# Tuning a minibinder against a helix-turn-helix protein

The target was a helix-turn-helix motif protein, possibly one domain of a larger chain.

Target sequence: MPSPLGDKIRALRKQKKLSLEQLAELTDSSKSYIWELENKDDPKPSAEKIGKIATVLEVTTEFLLTESATTPDEEVLDEAFFRKYKNMSEPDKKKIRKILDAWEDE

Starting minibinder, 85 residues: MMERFKRRLRGYLREAEELAAQLPDPEERRRKVRAFYKAARLGVRVVRDSPFSAETLASTILSAFEMQIARLRRLVERQKREAAQ

In silico complex, binder last:
Amino acid sequence: MPSPLGDKIRALRKQKKLSLEQLAELTDSSKSYIWELENKDDPKPSAEKIGKIATVLEVTTEFLLTESATTPDEEVLDEAFFRKYKNMSEPDKKKIRKILDAWEDE
Amino acid sequence: MMERFKRRLRGYLREAEELAAQLPDPEERRRKVRAFYKAARLGVRVVRDSPFSAETLASTILSAFEMQIARLRRLVERQKREAAQ
């Protein structure tokens, strides 16, 4: 029964194409520590570990720890899109916005 | 790169059709599928017309499709719950 935090970490890790072992190495953690964090129903990571994980996954600790009405997978996909979009040039942002308008036409 | 991009878009379009078929209202089904096809057509055009940014644009467009598929899946799940009440 993974927690919302664990689900977000797993979704972000997979989006960045990192294995459990790779995330563990980058965060100075064991593979089993990361597995438990992603898969146990009440993980209790230290503030230090959350900070390292957030840094590697390129999100804020606030994003990882904030619960929302959307699912963790939805939150992760929204964040991944925003991260790519935010850093684009204004002409390219305009092109992306035209595509997004296809779904906003309600 | 263009063929890989189109192949991934076709995969998302198939998934959108499968999810939308689960919506109870036929007009909503058609509207949802139409939006995905419109976005895909625009996406192919944008990538083709922007050779120097093509890779970045394609990656961002695929990310947008993943986002919109997740939203459609949530809508379908919500409506199934409501219909079961």

The site lay on the target's C-terminal helices, where hydrophobic F81, M88, I96, I99 and W103 sat among charged residues such as E74, D78, K84, D92 and K95. The binder met it with helices 2 and 3 and the loop between them. Every structure and outcome here was computed, not measured. Mutations always refer to the binder.

## 1. S53F/A64R

S53F/A64R: a far worse binder than the starting design, as predicted. Loop residue S53 had hydrogen-bonded to target D92, and A64 in helix 3 had rested against target F81. Phenylalanine cannot make that bond, and arginine puts a long, charged chain into a hydrophobic contact. Either could have hurt, but the variant gave no reliable complex to inspect.

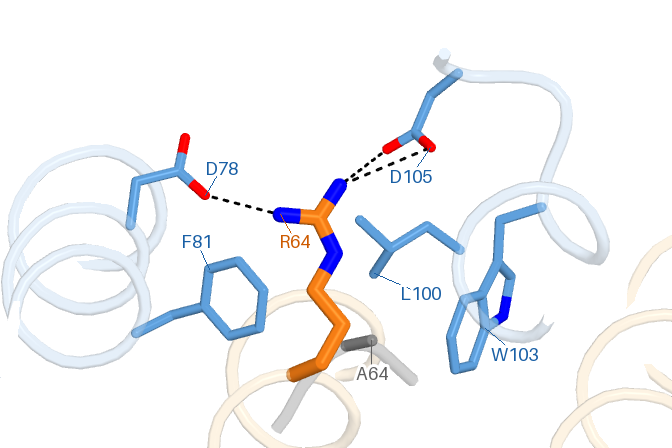
A64R near target F81, L100 and W103, with the old side chain gray, the new one orange and target residues blue. These views use one predicted model apiece and draw its polar contacts as dashes; the discussion ignores those that don't recur across predictions.

## 2. A35V/L57Q

Computationally, the binder carrying A35V/L57Q bound very unfavorably compared with the starting design, and its placement was uncertain. A35 in helix 2 had touched target W103, while L57 in helix 3 had nestled among target M88, D92, K95 and I96. A polar glutamine probably suited that spot poorly, though the bulkier valine may have contributed.

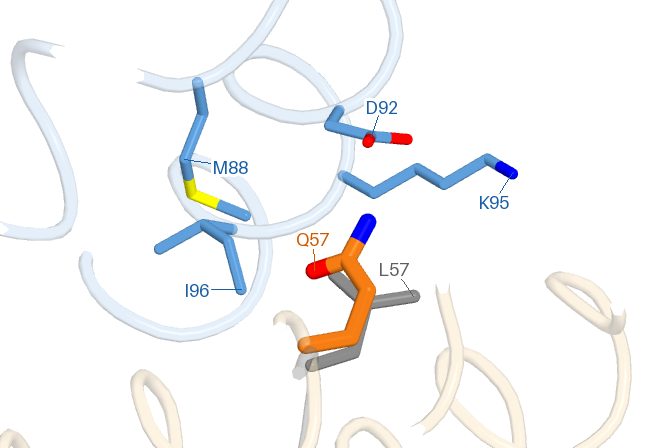
L57Q beside target M88, D92, K95 and I96.

## 3. G43N/R74I

G43N/R74I was expected to weaken binding greatly, and no dependable pose emerged. G43 in helix 2 had only grazed target I99, so asparagine may have been crowded there. R74 in helix 3 had formed a salt bridge with target E74 and a hydrogen bond to the backbone of target A69, neither of which an isoleucine side chain can supply.

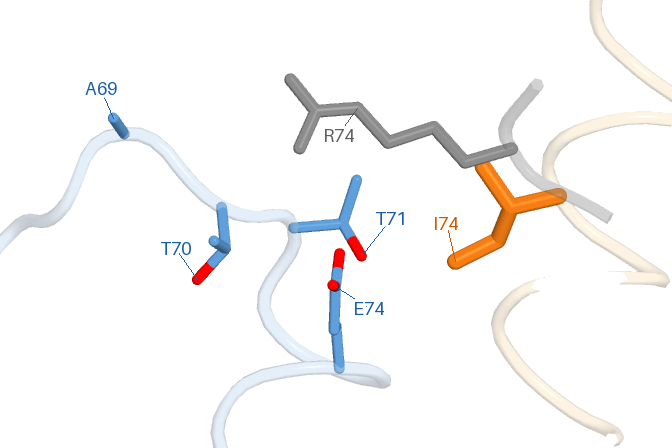
R74I near target A69, T71 and E74.

## 4. F36H/S59D

Against the target, the F36H/S59D variant performed better than the starting design in the prediction and became the best design so far. In helix 2, histidine kept phenylalanine's packing on target W103. In helix 3, aspartate touched target K84 only lightly, as serine had, but its negative charge may have complemented the lysine. Binder S63 also gained contact with target K84, and binder A64 with target W103. Neither mutation could be credited alone.

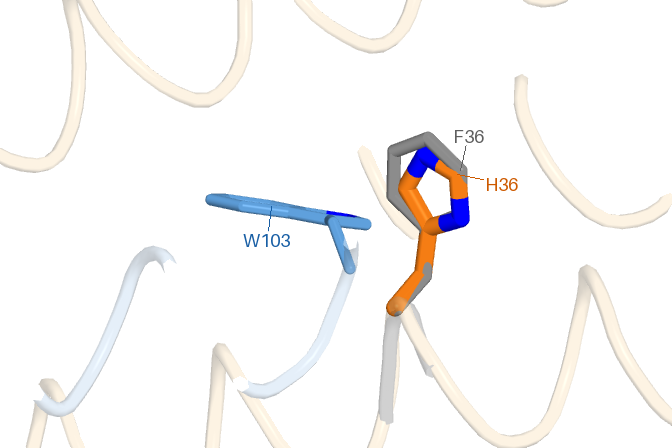
F36H next to target W103.

## 5. R74S

For modelled binding to the target, R74S was beneficial, and it was carried forward. Arginine's packing and salt bridge with target E74 gave way to a hydrogen bond from serine to the same residue. A short polar side chain apparently sufficed at this end of helix 3, perhaps because it cost less flexibility to hold in place. The salt bridge was thus dispensable, so its loss alone was unlikely to explain variant 3.

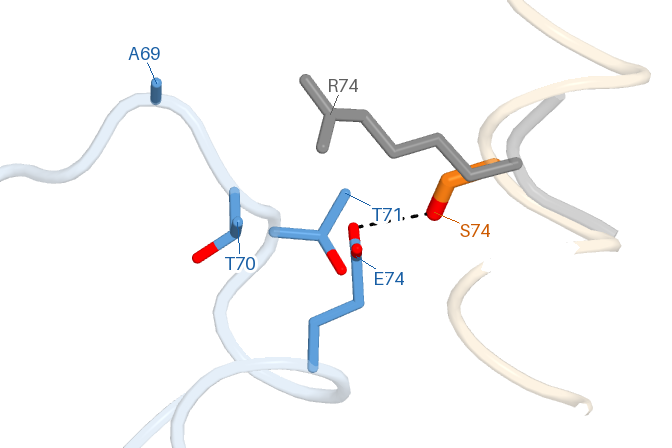
R74S with target A69, T70, T71 and E74.

## 6. S53T

S53T: essentially no change in predicted binding, so it was not kept. Threonine preserved the loop's hydrogen bond to target D92 and added packing there. Elsewhere, binder H36 hydrogen-bonded to target W103, and target E106 gained a salt bridge with binder K32 while losing contact with binder A35. Either small hydroxyl side chain seemed adequate.

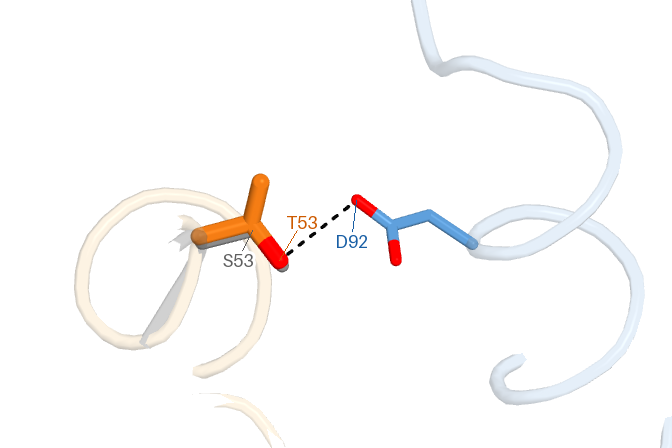
S53T beside target D92.

## 7. A39P/A64V

Computationally, the binder carrying A39P/A64V bound unfavorably compared with the best design so far. Both alanines had touched target W103. Proline added contact with target A102, and valine reached target L100 while retaining F81 and W103. However, binder A35 traded its packing on target W103 and E106 for a backbone hydrogen bond to W103, and binder S63 lost target K84. Proline may have strained helix 2, and valine also favors helices less than alanine does.

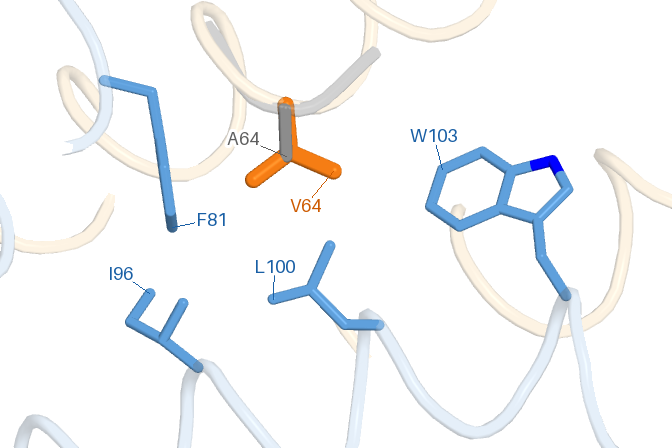
A64V among target F81, I96, L100 and W103.

## 8. T56Q

T56Q was expected to leave binding about as it was, and it was not adopted. Threonine in helix 3 had by now been only brushing target M88. The longer glutamine packed against it, but neighboring binder L57 lost contact with target K95, so gain and loss may have cancelled.

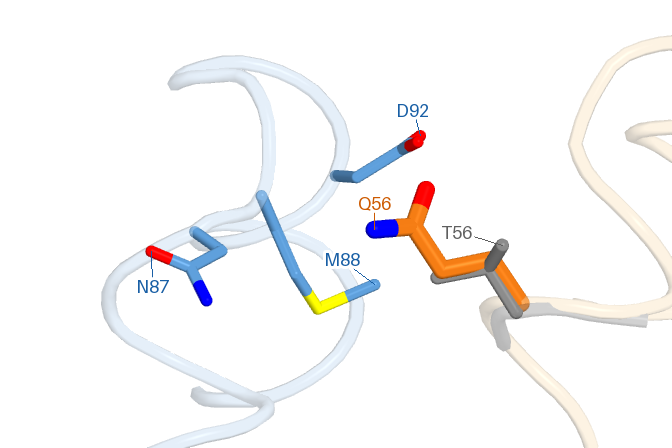
T56Q near target N87, M88 and D92.

## 9. S53H/E66F

Against the target, the S53H/E66F variant was predicted to perform far worse than the best design so far. Histidine retained the hydrogen bond to target D92 and added packing. In helix 3, E66 had touched only target L77, whereas phenylalanine also reached target Q15, K16 and E58. Meanwhile binder D59 lost target K84, and binder S63 stopped packing on target F81. The ring may have shifted the binder, exchanging useful contacts for a poorly matched polar surface, though its effect was not isolated.

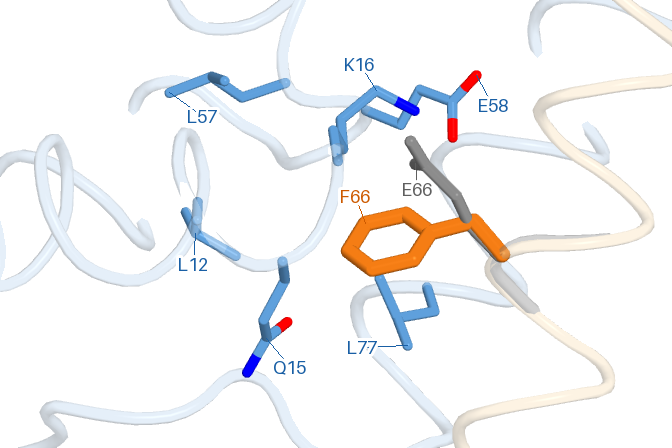
E66F near target Q15, K16, E58 and L77, with the earlier binder overlaid on the variant's pose.

## 10. A39Q/L42G

For predicted binding to the target, A39Q/L42G was strongly detrimental. Glutamine kept alanine's contact with target W103, packed on target I99 and hydrogen-bonded to its backbone. Glycine, however, nearly abolished leucine's packing on I99, and binder A35 lost target W103. The new bond probably could not offset the missing hydrophobic side chain and a more flexible helix 2.

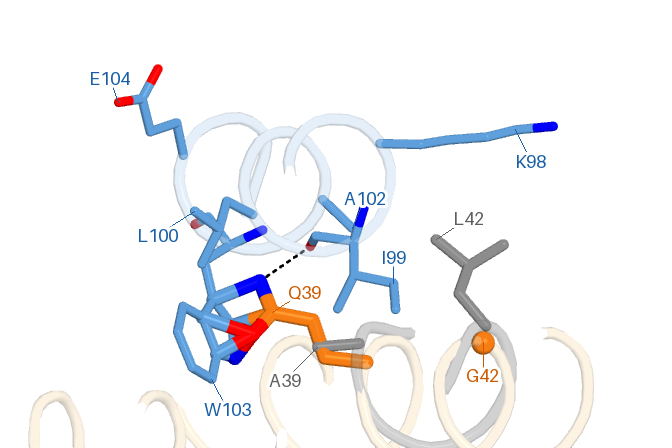
A39Q/L42G facing target I99, A102 and W103.

## 11. T60L/R71N

T60L/R71N: a much worse binder by prediction, without a trustworthy docked structure. T60, central in helix 3, had fitted among target F81, K84, M88 and I96, where leucine may have been too large. Farther along, R71 had touched target E74 and formed a salt bridge with target D78, which neutral asparagine cannot do. Either change could have been responsible.

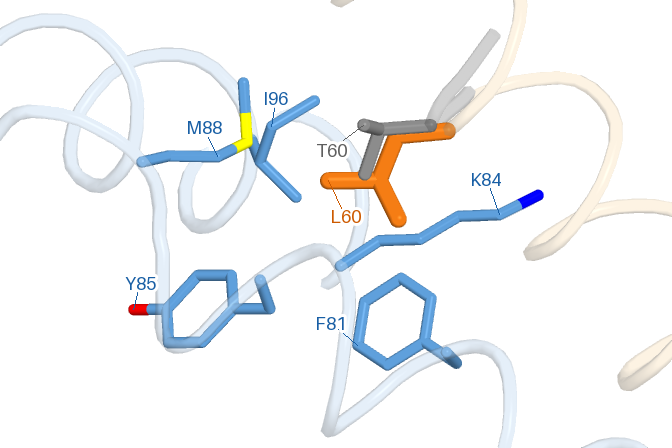
T60L amid target F81, K84, M88 and I96.

## 12. K38V/A39M

Computationally, the binder carrying K38V/A39M bound much less favorably than the best design so far. In helix 2, lysine had lain against target A102, while valine only skimmed A102 and E106. Methionine extended position 39's contacts from target W103 to I99. Binder T56 gained packing on target M88, but binder A64 and F65 both lost target W103, suggesting that methionine's bulk disturbed the fit around the tryptophan.

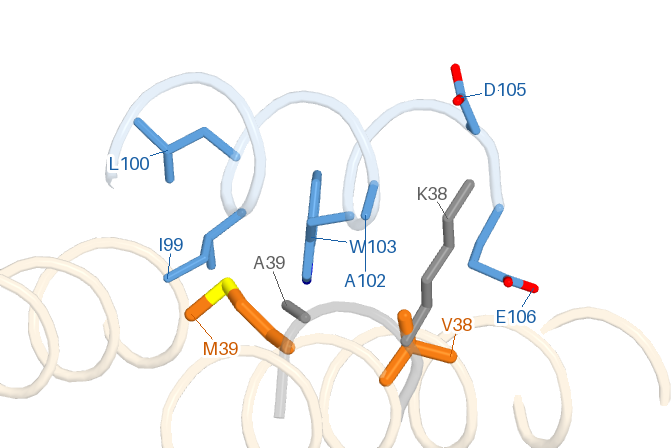
K38V/A39M alongside target I99, A102, W103 and E106.

## 13. V46T/Q68Y

V46T/Q68Y was expected to improve binding, and both mutations were carried forward. In helix 2, threonine, similar in shape to valine, kept the contacts with target K95 and I99. In helix 3, tyrosine packed on target W103 as glutamine had, and binder H36 gained a hydrogen bond to that tryptophan. An aromatic ring plausibly made a better partner for it, while threonine's hydroxyl may have suited the lysine's surroundings. Their separate contributions remained unknown.

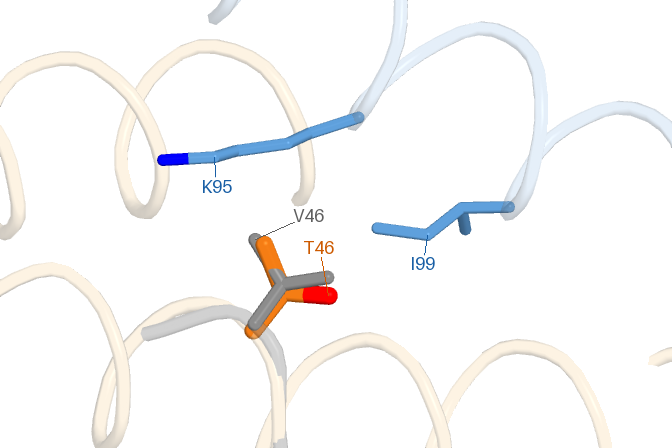
V46T against target K95 and I99.

## 14. R34H

Against the target, the R34H variant performed on par with the best design so far in the model, and arginine was retained. R34 in helix 2 had formed a salt bridge with target E106, whereas histidine made no persistent contact. That pairing, at the very end of the target chain, apparently contributed little.

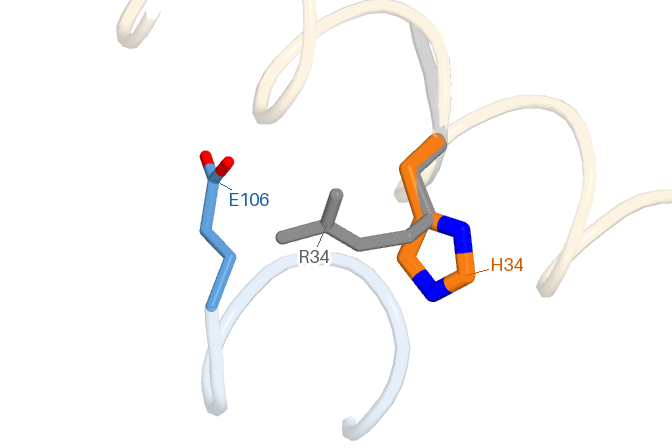
R34H near target E106.

## 15. S63Q/M67V

For computed binding to the target, S63Q/M67V was detrimental. Both mutations sat in helix 3. Glutamine added contact with target A80 but lacked serine's hydrogen bond to the backbone of target F81. Valine kept target D78 and gained L77, yet gave up methionine's packing on F81. Binder H36 also lost its hydrogen bond to target W103. A looser hold on target F81 was a plausible cause.

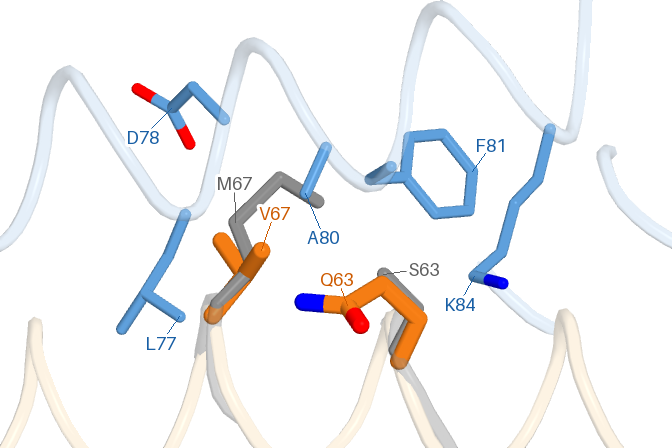
S63Q/M67V around target L77, D78, A80, F81 and K84.

## 16. S63D/Y68W

S63D/Y68W: a worse predicted binder than the best design so far. Aspartate gained a salt bridge with target K84 but, like glutamine, lost the hydrogen bond to target F81's backbone. Tryptophan kept tyrosine's contact with target W103 and reached L100. The lost bond was common to both variants at position 63 and may have mattered, although the larger ring could also have fitted poorly.

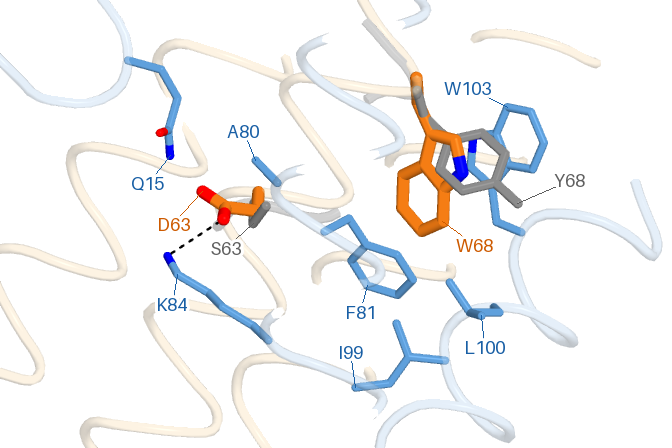
S63D/Y68W with target F81, K84, L100 and W103.

## The resulting design

The overall best was variant 13, carrying F36H/V46T/S59D/Q68Y/R74S. It was predicted to bind far better than the start, with a confidently modelled interface in which binder D59 formed a salt bridge with target K84.

Its sequence: MMERFKRRLRGYLREAEELAAQLPDPEERRRKVRAHYKAARLGVRTVRDSPFSAETLADTILSAFEMYIARLRSLVERQKREAAQ

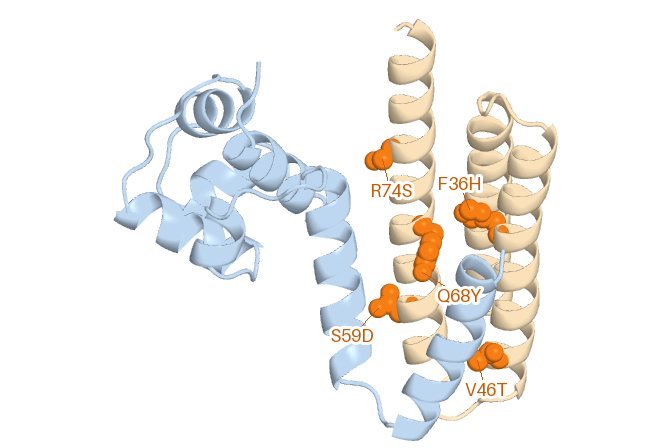
The whole final complex, with the target pale blue, the binder pale orange and side chains that differ from the start as orange spheres.

## What the target wanted

The predictions favored surrounding target W103 with small alanines at binder positions 35, 39 and 64 and rings at 36, 65 and 68. Hydrophobic binder L42, L57, I61 and M67, together with compact T60, covered the target's F81, M88, I96 and I99. Much of this rested on contacts and paired mutations, so individual requirements remained tentative.

The favored polar contacts were a small hydroxyl side chain at binder 53 for target D92, serine at 63 for target F81's backbone, and serine at 74 for target E74. Binder D59 and R71 supplied opposite charges for target K84 and D78. Positions 34 and 56 tolerated the changes tried.

The predictions argued against enlarging binder 39, 60 or 64, stripping hydrophobic side chains from 42, 57 or 67, replacing S63, or putting a large ring at 66. Extra contacts repeatedly failed to improve predicted binding when existing ones were lost along the way.